# Mutating a minibinder against a DUF2203 family protein

Target, a DUF2203 family protein from Candidatus Melainabacteria bacterium: MSNTSTFSLSQAQALLPRLREQLSKANDELDSISIKIAAASQECEEAELALMAVKTDNGAVADLSALREARQRYESSIDSLTSAKREYLECFERWMVEITECGVILRDIRSGLLDFPAKKGAVDYFLCWRLGERDIDYWHLENDGFQGRRPLAVLDEYF

Starting binder: DKKDDKIFRKLAIILIAAYFKSKKKGKKTSIDHLFEKFKRIKKLLEKYGPDSAIAFAKRMIKIL

Backbone model:
Amino acid sequence: MSNTSTFSLSQAQALLPRLREQLSKANDELDSISIKIAAASQECEEAELALMAVKTDNGAVADLSALREARQRYESSIDSLTSAKREYLECFERWMVEITECGVILRDIRSGLLDFPAKKGAVDYFLCWRLGERDIDYWHLENDGFQGRRPLAVLDEYF
Amino acid sequence: DKKDDKIFRKLAIILIAAYFKSKKKGKKTSIDHLFEKFKRIKKLLEKYGPDSAIAFAKRMIKIL
């Protein structure tokens, strides 16, 4: 684990067309499942309200058939929401594995933030790139992160 | 070692945040459910390494 492959700038740059496509497809699929989650969540809310409406203020139920139907709707809505969330996480895991197969670190899939492990002499650092940027133009150390990234032009000044 | 401890603490903080987020929304969440989520993330840590496990944990929290 501590001895991962590292990238040169040219190696990392050459991967960008593939990584862009992977990130775009991953986010398209995750967006589609998010719509399913939102729809299922709304149905859960509506089914819960419908179930509450069958019960009187004191919890008594005048129509047992209506109660059974409302409970079945609610239970079915919970199953659908659970299934949609599972589908989302399975989809994310598949894309995470595919995107990181080349050795890149996926920091955030939604913004498309990637770190490429790199070395200069004995010093470990990251080439940093985010979806929407044309080229890899930034670097940072392990503890600096995206917010502390610096232009590649100054890399030699630090080593 | 220290590296494994740091990763474990980061993952634990993420899961604790998920618990309070779920509780704040009024959802019924038990300690047992937290341990099941932790077991899932531990398997991901063993299979894919720490960066992937952290990315998955963050995504799991987003959809709770």

All structures and effects on binding here are a prediction model's estimates, presumably sensible but never measured.

1. What does Lys27Tyr + Ala55Tyr do to the starting binder? Prediction: Computed binding goes down, so the start remains the parent sequence. In a binder loop, Tyr27 replaces a like-charge encounter with target Lys85 by a hydrogen bond. In helix 3, Tyr55 fills in against target Phe92 and Leu106 to Asp108, but binder Arg59 loses its salt bridge to Asp108, perhaps crowded out by the ring.

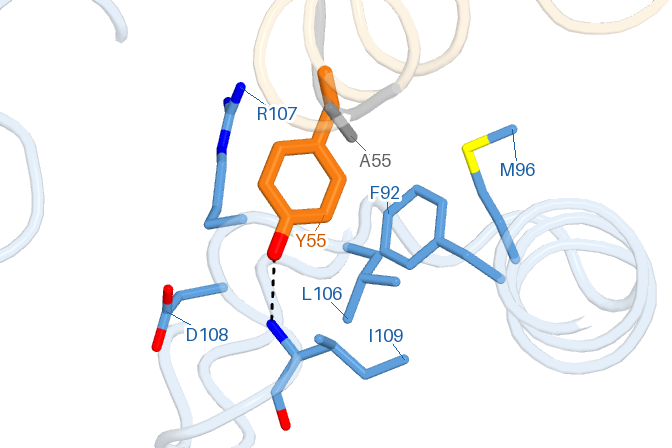
Ala55Tyr, with the old side chain gray and the new one orange, near target Phe92 and Leu106 to Ile109 in blue. Only one of the repeated predictions is pictured each time, with dashes for its possible hydrogen bonds; only those that persist from model to model count as bonds in the text.

2. How does Arg59Trp + Ile63Trp fare? Prediction: Predicted binding is greatly reduced. In the parent sequence, these helix 3 residues lie against target Lys85, Tyr88, Leu89 and Phe92. The mutant cannot be placed reliably on the target, possibly because the rings are too bulky for that surface.

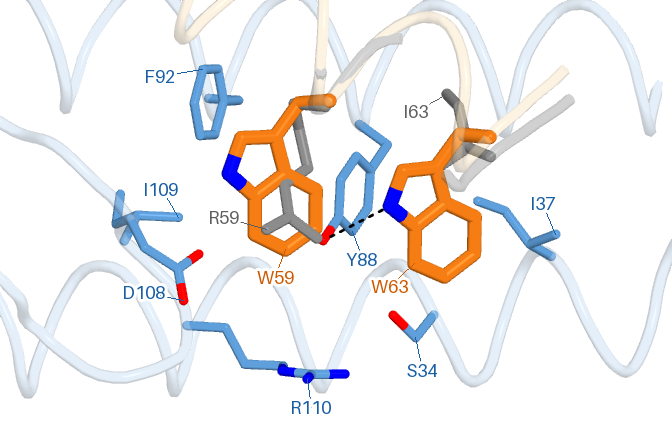
Arg59Trp + Ile63Trp near target Ile37, Tyr88 and Phe92.

3. What about Phe56Leu + Arg59Met? Prediction: Computed binding is about unchanged, and the parent sequence stays. Both new side chains reach target Phe92, with Leu56 also touching target Met96 and Met59 touching target Tyr88 and Leu89. This hydrophobic contact may offset the lost salt bridges from binder Arg59 and Arg40.

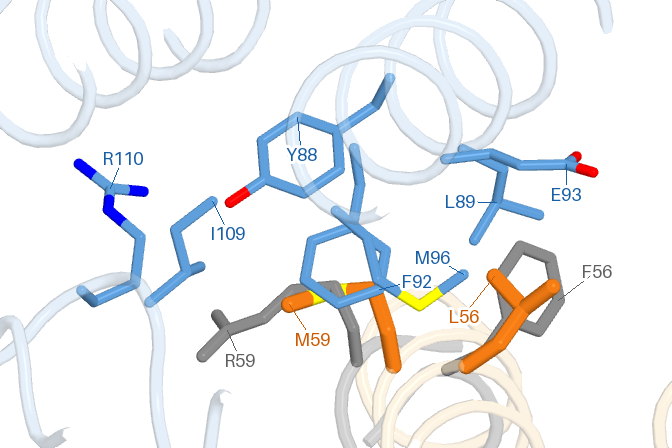
Phe56Leu + Arg59Met with target Tyr88, Leu89, Phe92 and Met96.

4. What follows from Ala55Ser + Phe56Ala? Prediction: The pair is expected to reduce affinity sharply, and no dependable complex emerges. Binder Ala55 only grazes the target, whereas Phe56 covers target Leu89, Phe92 and Glu93, so removing the ring is the likelier cause.

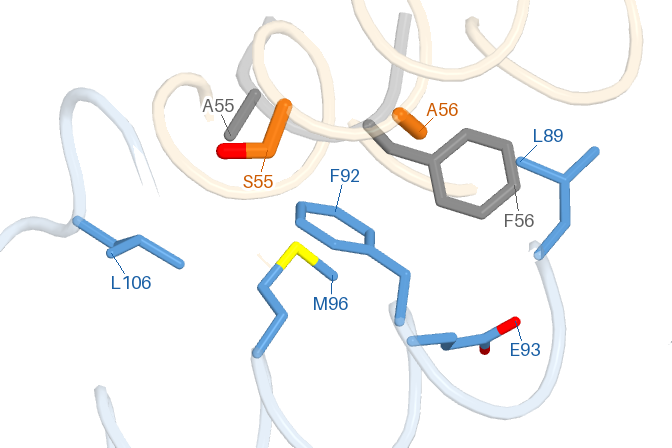
Ala55Ser + Phe56Ala, laid onto the parent's pose, near target Leu89, Phe92 and Leu106.

5. And Phe56Tyr + Ile63Val? Prediction: This mutant scores far below the parent sequence, and its placement is uncertain. It adds a hydroxyl to the ring facing target Phe92 and shortens the side chain resting on target Tyr88 and Leu89. This pair alone cannot tell us which change matters.

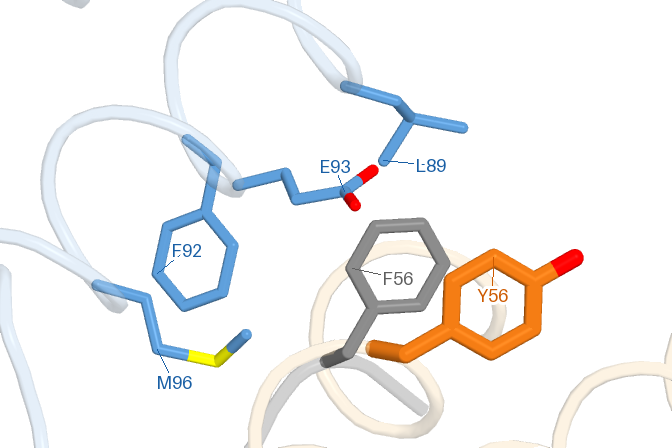
Phe56Tyr, laid onto the parent's pose, near target Leu89, Phe92 and Glu93.

6. What happens with Lys28Phe + Lys37Tyr? Prediction: Computed binding goes up greatly, and this becomes the parent sequence. Neither lysine has a lasting contact, but Phe28 in the binder loop settles among target Cys44, Glu45, Glu48, Tyr74, Ile78 and Leu81. In binder helix 2, Tyr37 meets target Leu89 and His33 now touches target Thr82. The rings probably help by burying additional nonpolar surface, though their shares cannot be separated.

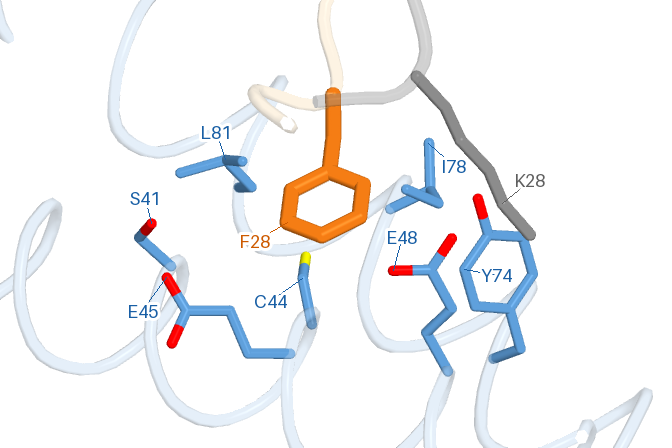
Lys28Phe, with the old binder laid onto the new pose, among target Cys44, Tyr74, Ile78 and Leu81.

7. Where does Tyr37Phe + Arg59Thr land? Prediction: It scores below the parent sequence. Without its hydroxyl, binder residue 37 no longer stays on target Leu89. Thr59 still touches target Tyr88 and Phe92, while the salt bridge to target Asp108 passes to binder Lys62. His33 also leaves target Thr82, suggesting a looser helix 2.

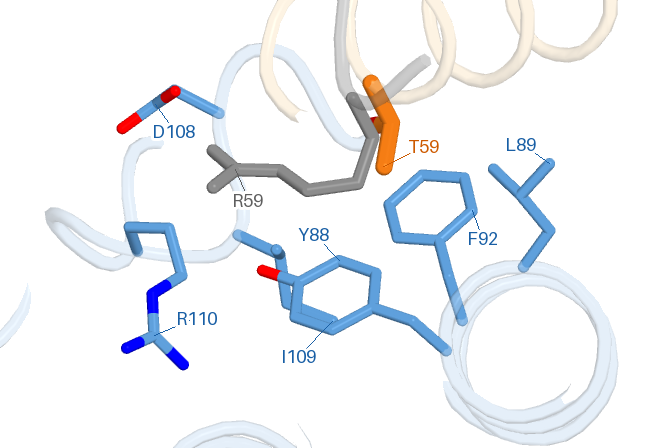
Arg59Thr beside target Tyr88, Phe92 and Asp108.

8. What is the effect of Tyr48Val + Phe56Asn? Prediction: Predicted binding is strongly reduced. Val48 in helix 2 keeps contact with target Val97. Asn56 hydrogen bonds to the target backbone at Leu106 and Ile109 but gives up Leu89 and Glu93. Burying an amide costs its bonds to water, so the new bonds probably cannot repay the lost ring.

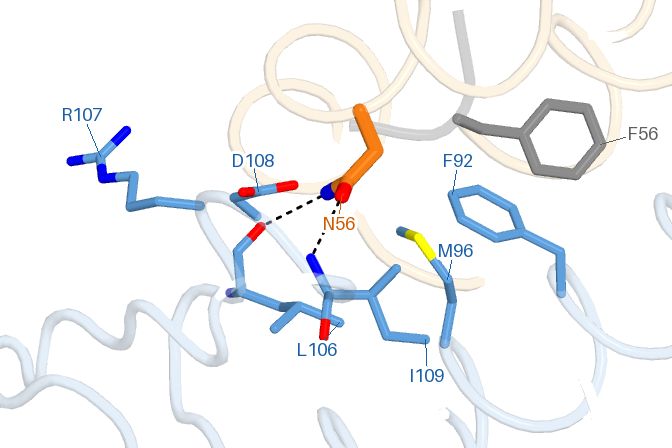
Phe56Asn, with the old binder laid onto the new pose, near target Phe92, Leu106 and Ile109.

9. How about Arg40Tyr + Lys58Ala? Prediction: Computed binding drops steeply, leaving no trustworthy bound structure. Binder Lys58 merely brushes target Arg107, while Arg40 in helix 2 forms a salt bridge with target Glu93. Tyrosine cannot supply that charge, although mutant 3 loses the same bridge harmlessly, so the explanation is incomplete.

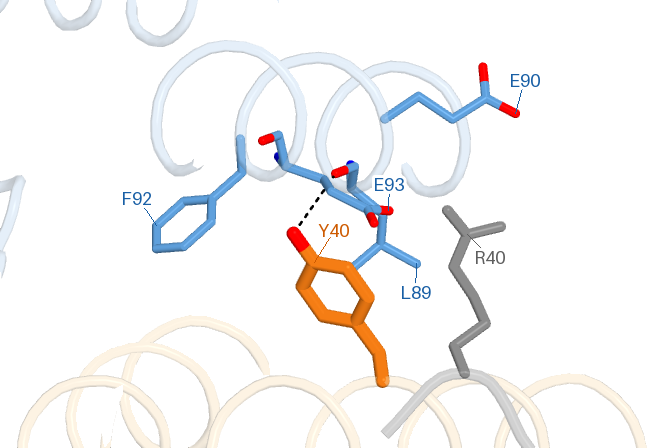
Arg40Tyr near target Leu89, Glu90 and Glu93.

10. What does Arg59Gln + Met60Val bring? Prediction: Predicted binding is improved, and both mutations are carried forward. Gln59 trades the salt bridge with target Asp108 for a hydrogen bond to target Tyr88, still lying against that ring and Phe92. Val60 keeps methionine's contact with target Leu89. Shorter, less flexible side chains may serve this surface at a lower cost in mobility.

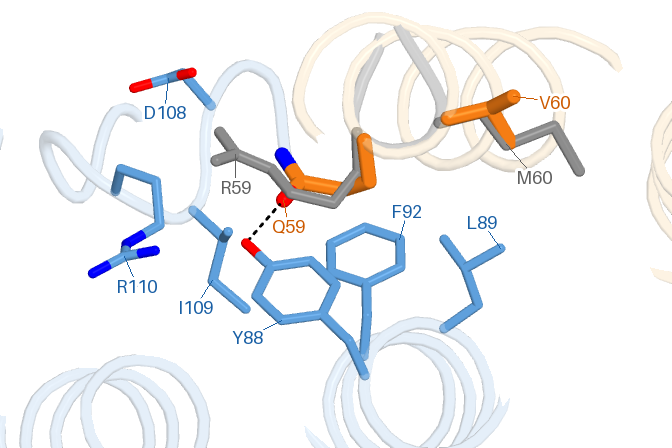
Arg59Gln + Met60Val with target Tyr88, Leu89, Phe92 and Asp108.

11. How does Arg40Ala + Ile63Thr compare? Prediction: The mutant is expected to reduce affinity. Ala40 cannot pair with target Glu93, and the smaller, more polar Thr63 loses target Tyr88. The binder loop also sheds contacts with target Glu45 and Lys85, so several losses could contribute.

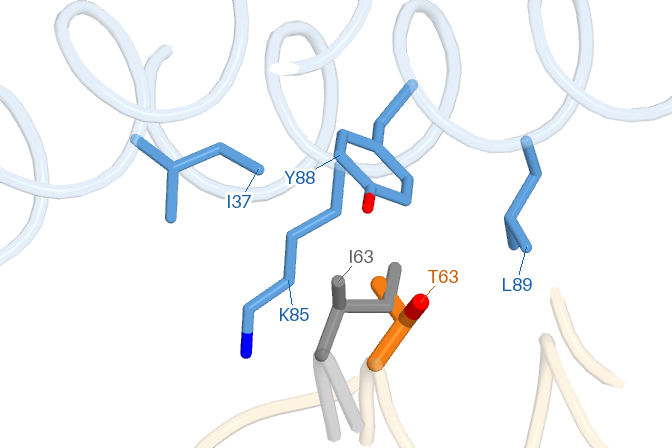
Ile63Thr beside target Ile37, Lys85, Tyr88 and Leu89.

12. What of Ile63Gln + Leu64Gln, at the binder's C terminus? Prediction: Computed binding goes down. Gln63 keeps isoleucine's contacts with target Lys85, Tyr88 and Leu89, but an amide presumably suits that largely nonpolar patch less well. Residue 64 loses its backbone hydrogen bond to target Lys85.

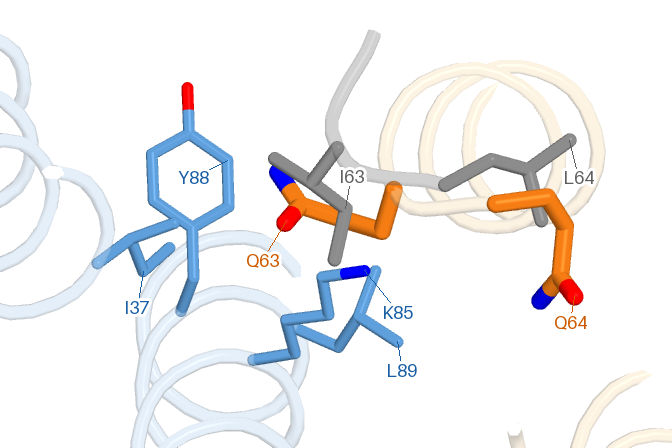
Ile63Gln + Leu64Gln near target Lys85, Tyr88 and Leu89.

13. And Ile63Met + Leu64Glu? Prediction: Predicted binding is reduced. Met63 touches the same target residues as isoleucine, while Glu64 loses the backbone hydrogen bond and hardly meets target Lys85, despite its opposite charge. Binder Phe28 also slips from target Cys44, Glu45 and Ile78, which may matter as much.

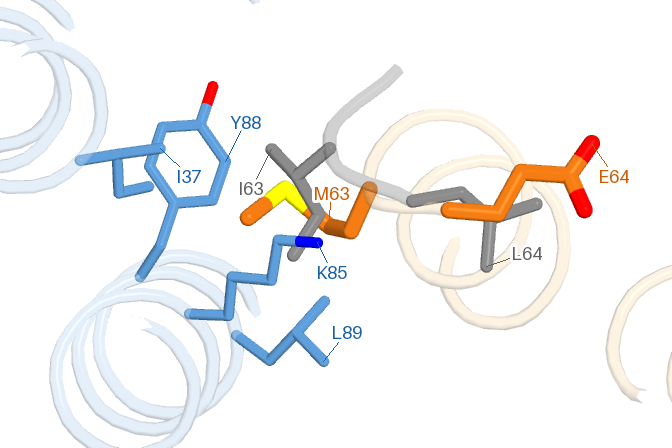
Ile63Met + Leu64Glu near target Lys85, Tyr88 and Leu89.

14. What comes of His33Glu + Asp51Asn? Prediction: The pair is expected to enhance affinity, and it joins the parent sequence. Glu33 in helix 2 stays on target Thr82 and adds a salt bridge to target Lys85, which releases the backbone of binder residues 63 and 64. Asn51 in helix 3 stays on target Ile105 and holds target Arg107 by a hydrogen bond in place of a salt bridge. The new charge pair is a plausible source of the gain, but neither mutation is tested alone.

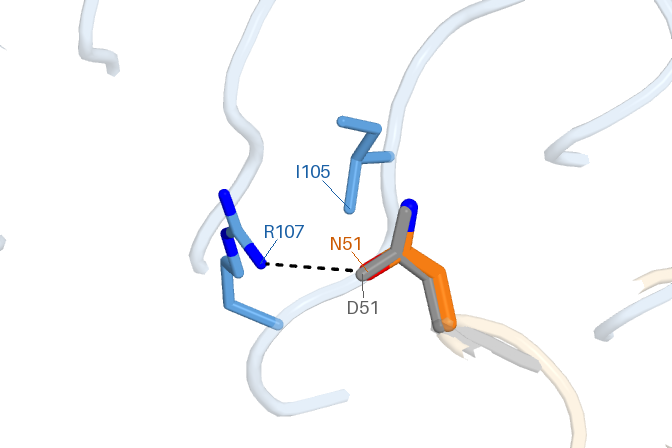
Asp51Asn with target Ile105 and Arg107.

15. How does the binder respond to Ser52Leu + Phe56Ile? Prediction: Computed binding falls a long way. Leu52 reaches past serine's partner, target Met96, to Val97, while Ile56 loses target Leu89. The whole binder shifts, and its Phe28 parts from target Cys44, Glu45 and Glu48. Reshaping helix 3 seems to unseat the distant loop.

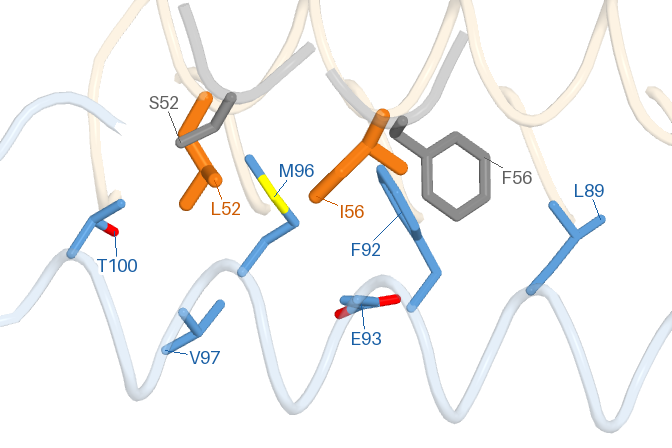
Ser52Leu + Phe56Ile near target Leu89, Phe92, Met96 and Val97.

16. What does Phe56Tyr + Lys62Leu do? Prediction: Predicted binding is essentially unchanged, and the mutations are not kept. Tyr56 covers target Leu89 and Phe92 as phenylalanine does, and binder residue 62 remains at the fringe. This points toward Ile63Val as the trouble in mutant 5, though the parent sequence differs.

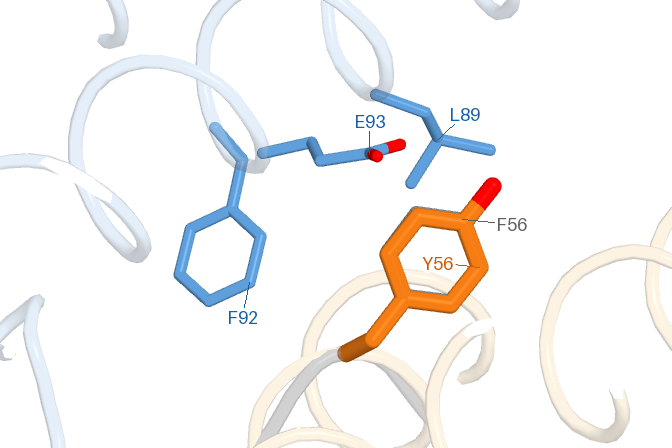
Phe56Tyr against target Leu89, Phe92 and Glu93.

17. Where does Leu44Ile + Ala55Thr stand? Prediction: It scores about level with the parent sequence, which is retained. Ile44 in helix 2 preserves contact with target Glu93 and Met96. Thr55 stays on target Phe92 and adds a hydrogen bond to the backbone of target Leu106, perhaps only repaying the cost of burying its hydroxyl.

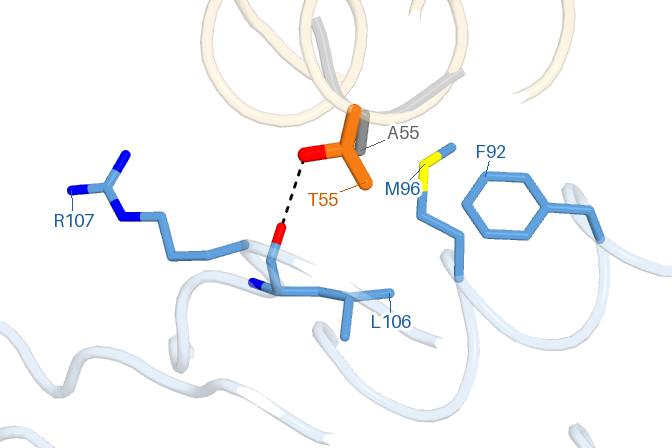
Ala55Thr near target Phe92, Met96 and Leu106.

18. What happens with Lys58Asp + Ile63Trp? Prediction: A large reduction in affinity is expected. Asp58 loses lysine's hydrogen bond to the backbone of target Arg107. Trp63 keeps isoleucine's partners, but binder Ala55 and Val60 leave target Phe92 and Leu89, respectively, as though the large ring props helix 3 away. Binder Arg40 also approaches the like-charged target Arg86.

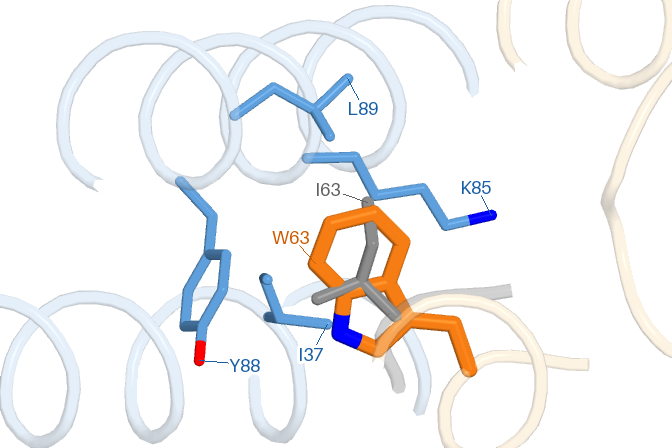
Ile63Trp with target Ile37, Lys85, Tyr88 and Leu89.

The best design overall is mutant 14, whose predicted binding is far above that of the start and whose interface is modelled with confidence. It carries Lys28Phe + His33Glu + Lys37Tyr + Asp51Asn + Arg59Gln + Met60Val.

Final binder: DKKDDKIFRKLAIILIAAYFKSKKKGKFTSIDELFEYFKRIKKLLEKYGPNSAIAFAKQVIKIL

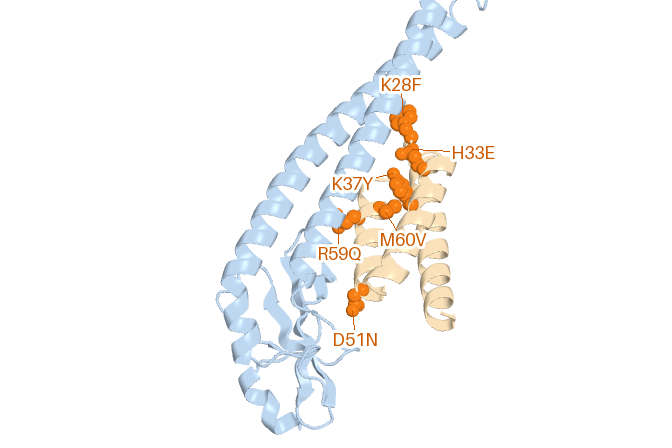
The final complex, with the target pale blue, the binder pale orange and the side chains that differ from the start as orange spheres.

What, then, does this target want from a binder? The predictions favor nonpolar cover over target Tyr88, Leu89, Phe92 and Met96. On the binder, that means phenylalanine or tyrosine at 56 (leucine seems tolerable), isoleucine at 63, valine at 60, a small residue at 55 and leucine or isoleucine at 44. They also favor widening the interface with aromatic rings, Phe28 against target Cys44, Ile78 and Leu81, and Tyr37 against target Leu89. Around this core they favor polar partners: binder Glu33 for target Lys85, Arg40 for target Glu93, Gln59 for target Tyr88, and Asn51 and Lys58 for target Arg107.

With the caution that every mutation comes in a pair, the predictions argue against alanine, asparagine or isoleucine at binder position 56, bulky additions at 52, 55 or 59, replacing Ile63, and removing Arg40 or Lys58. They give little reason to pursue an extra hydrogen bond at the expense of existing packing.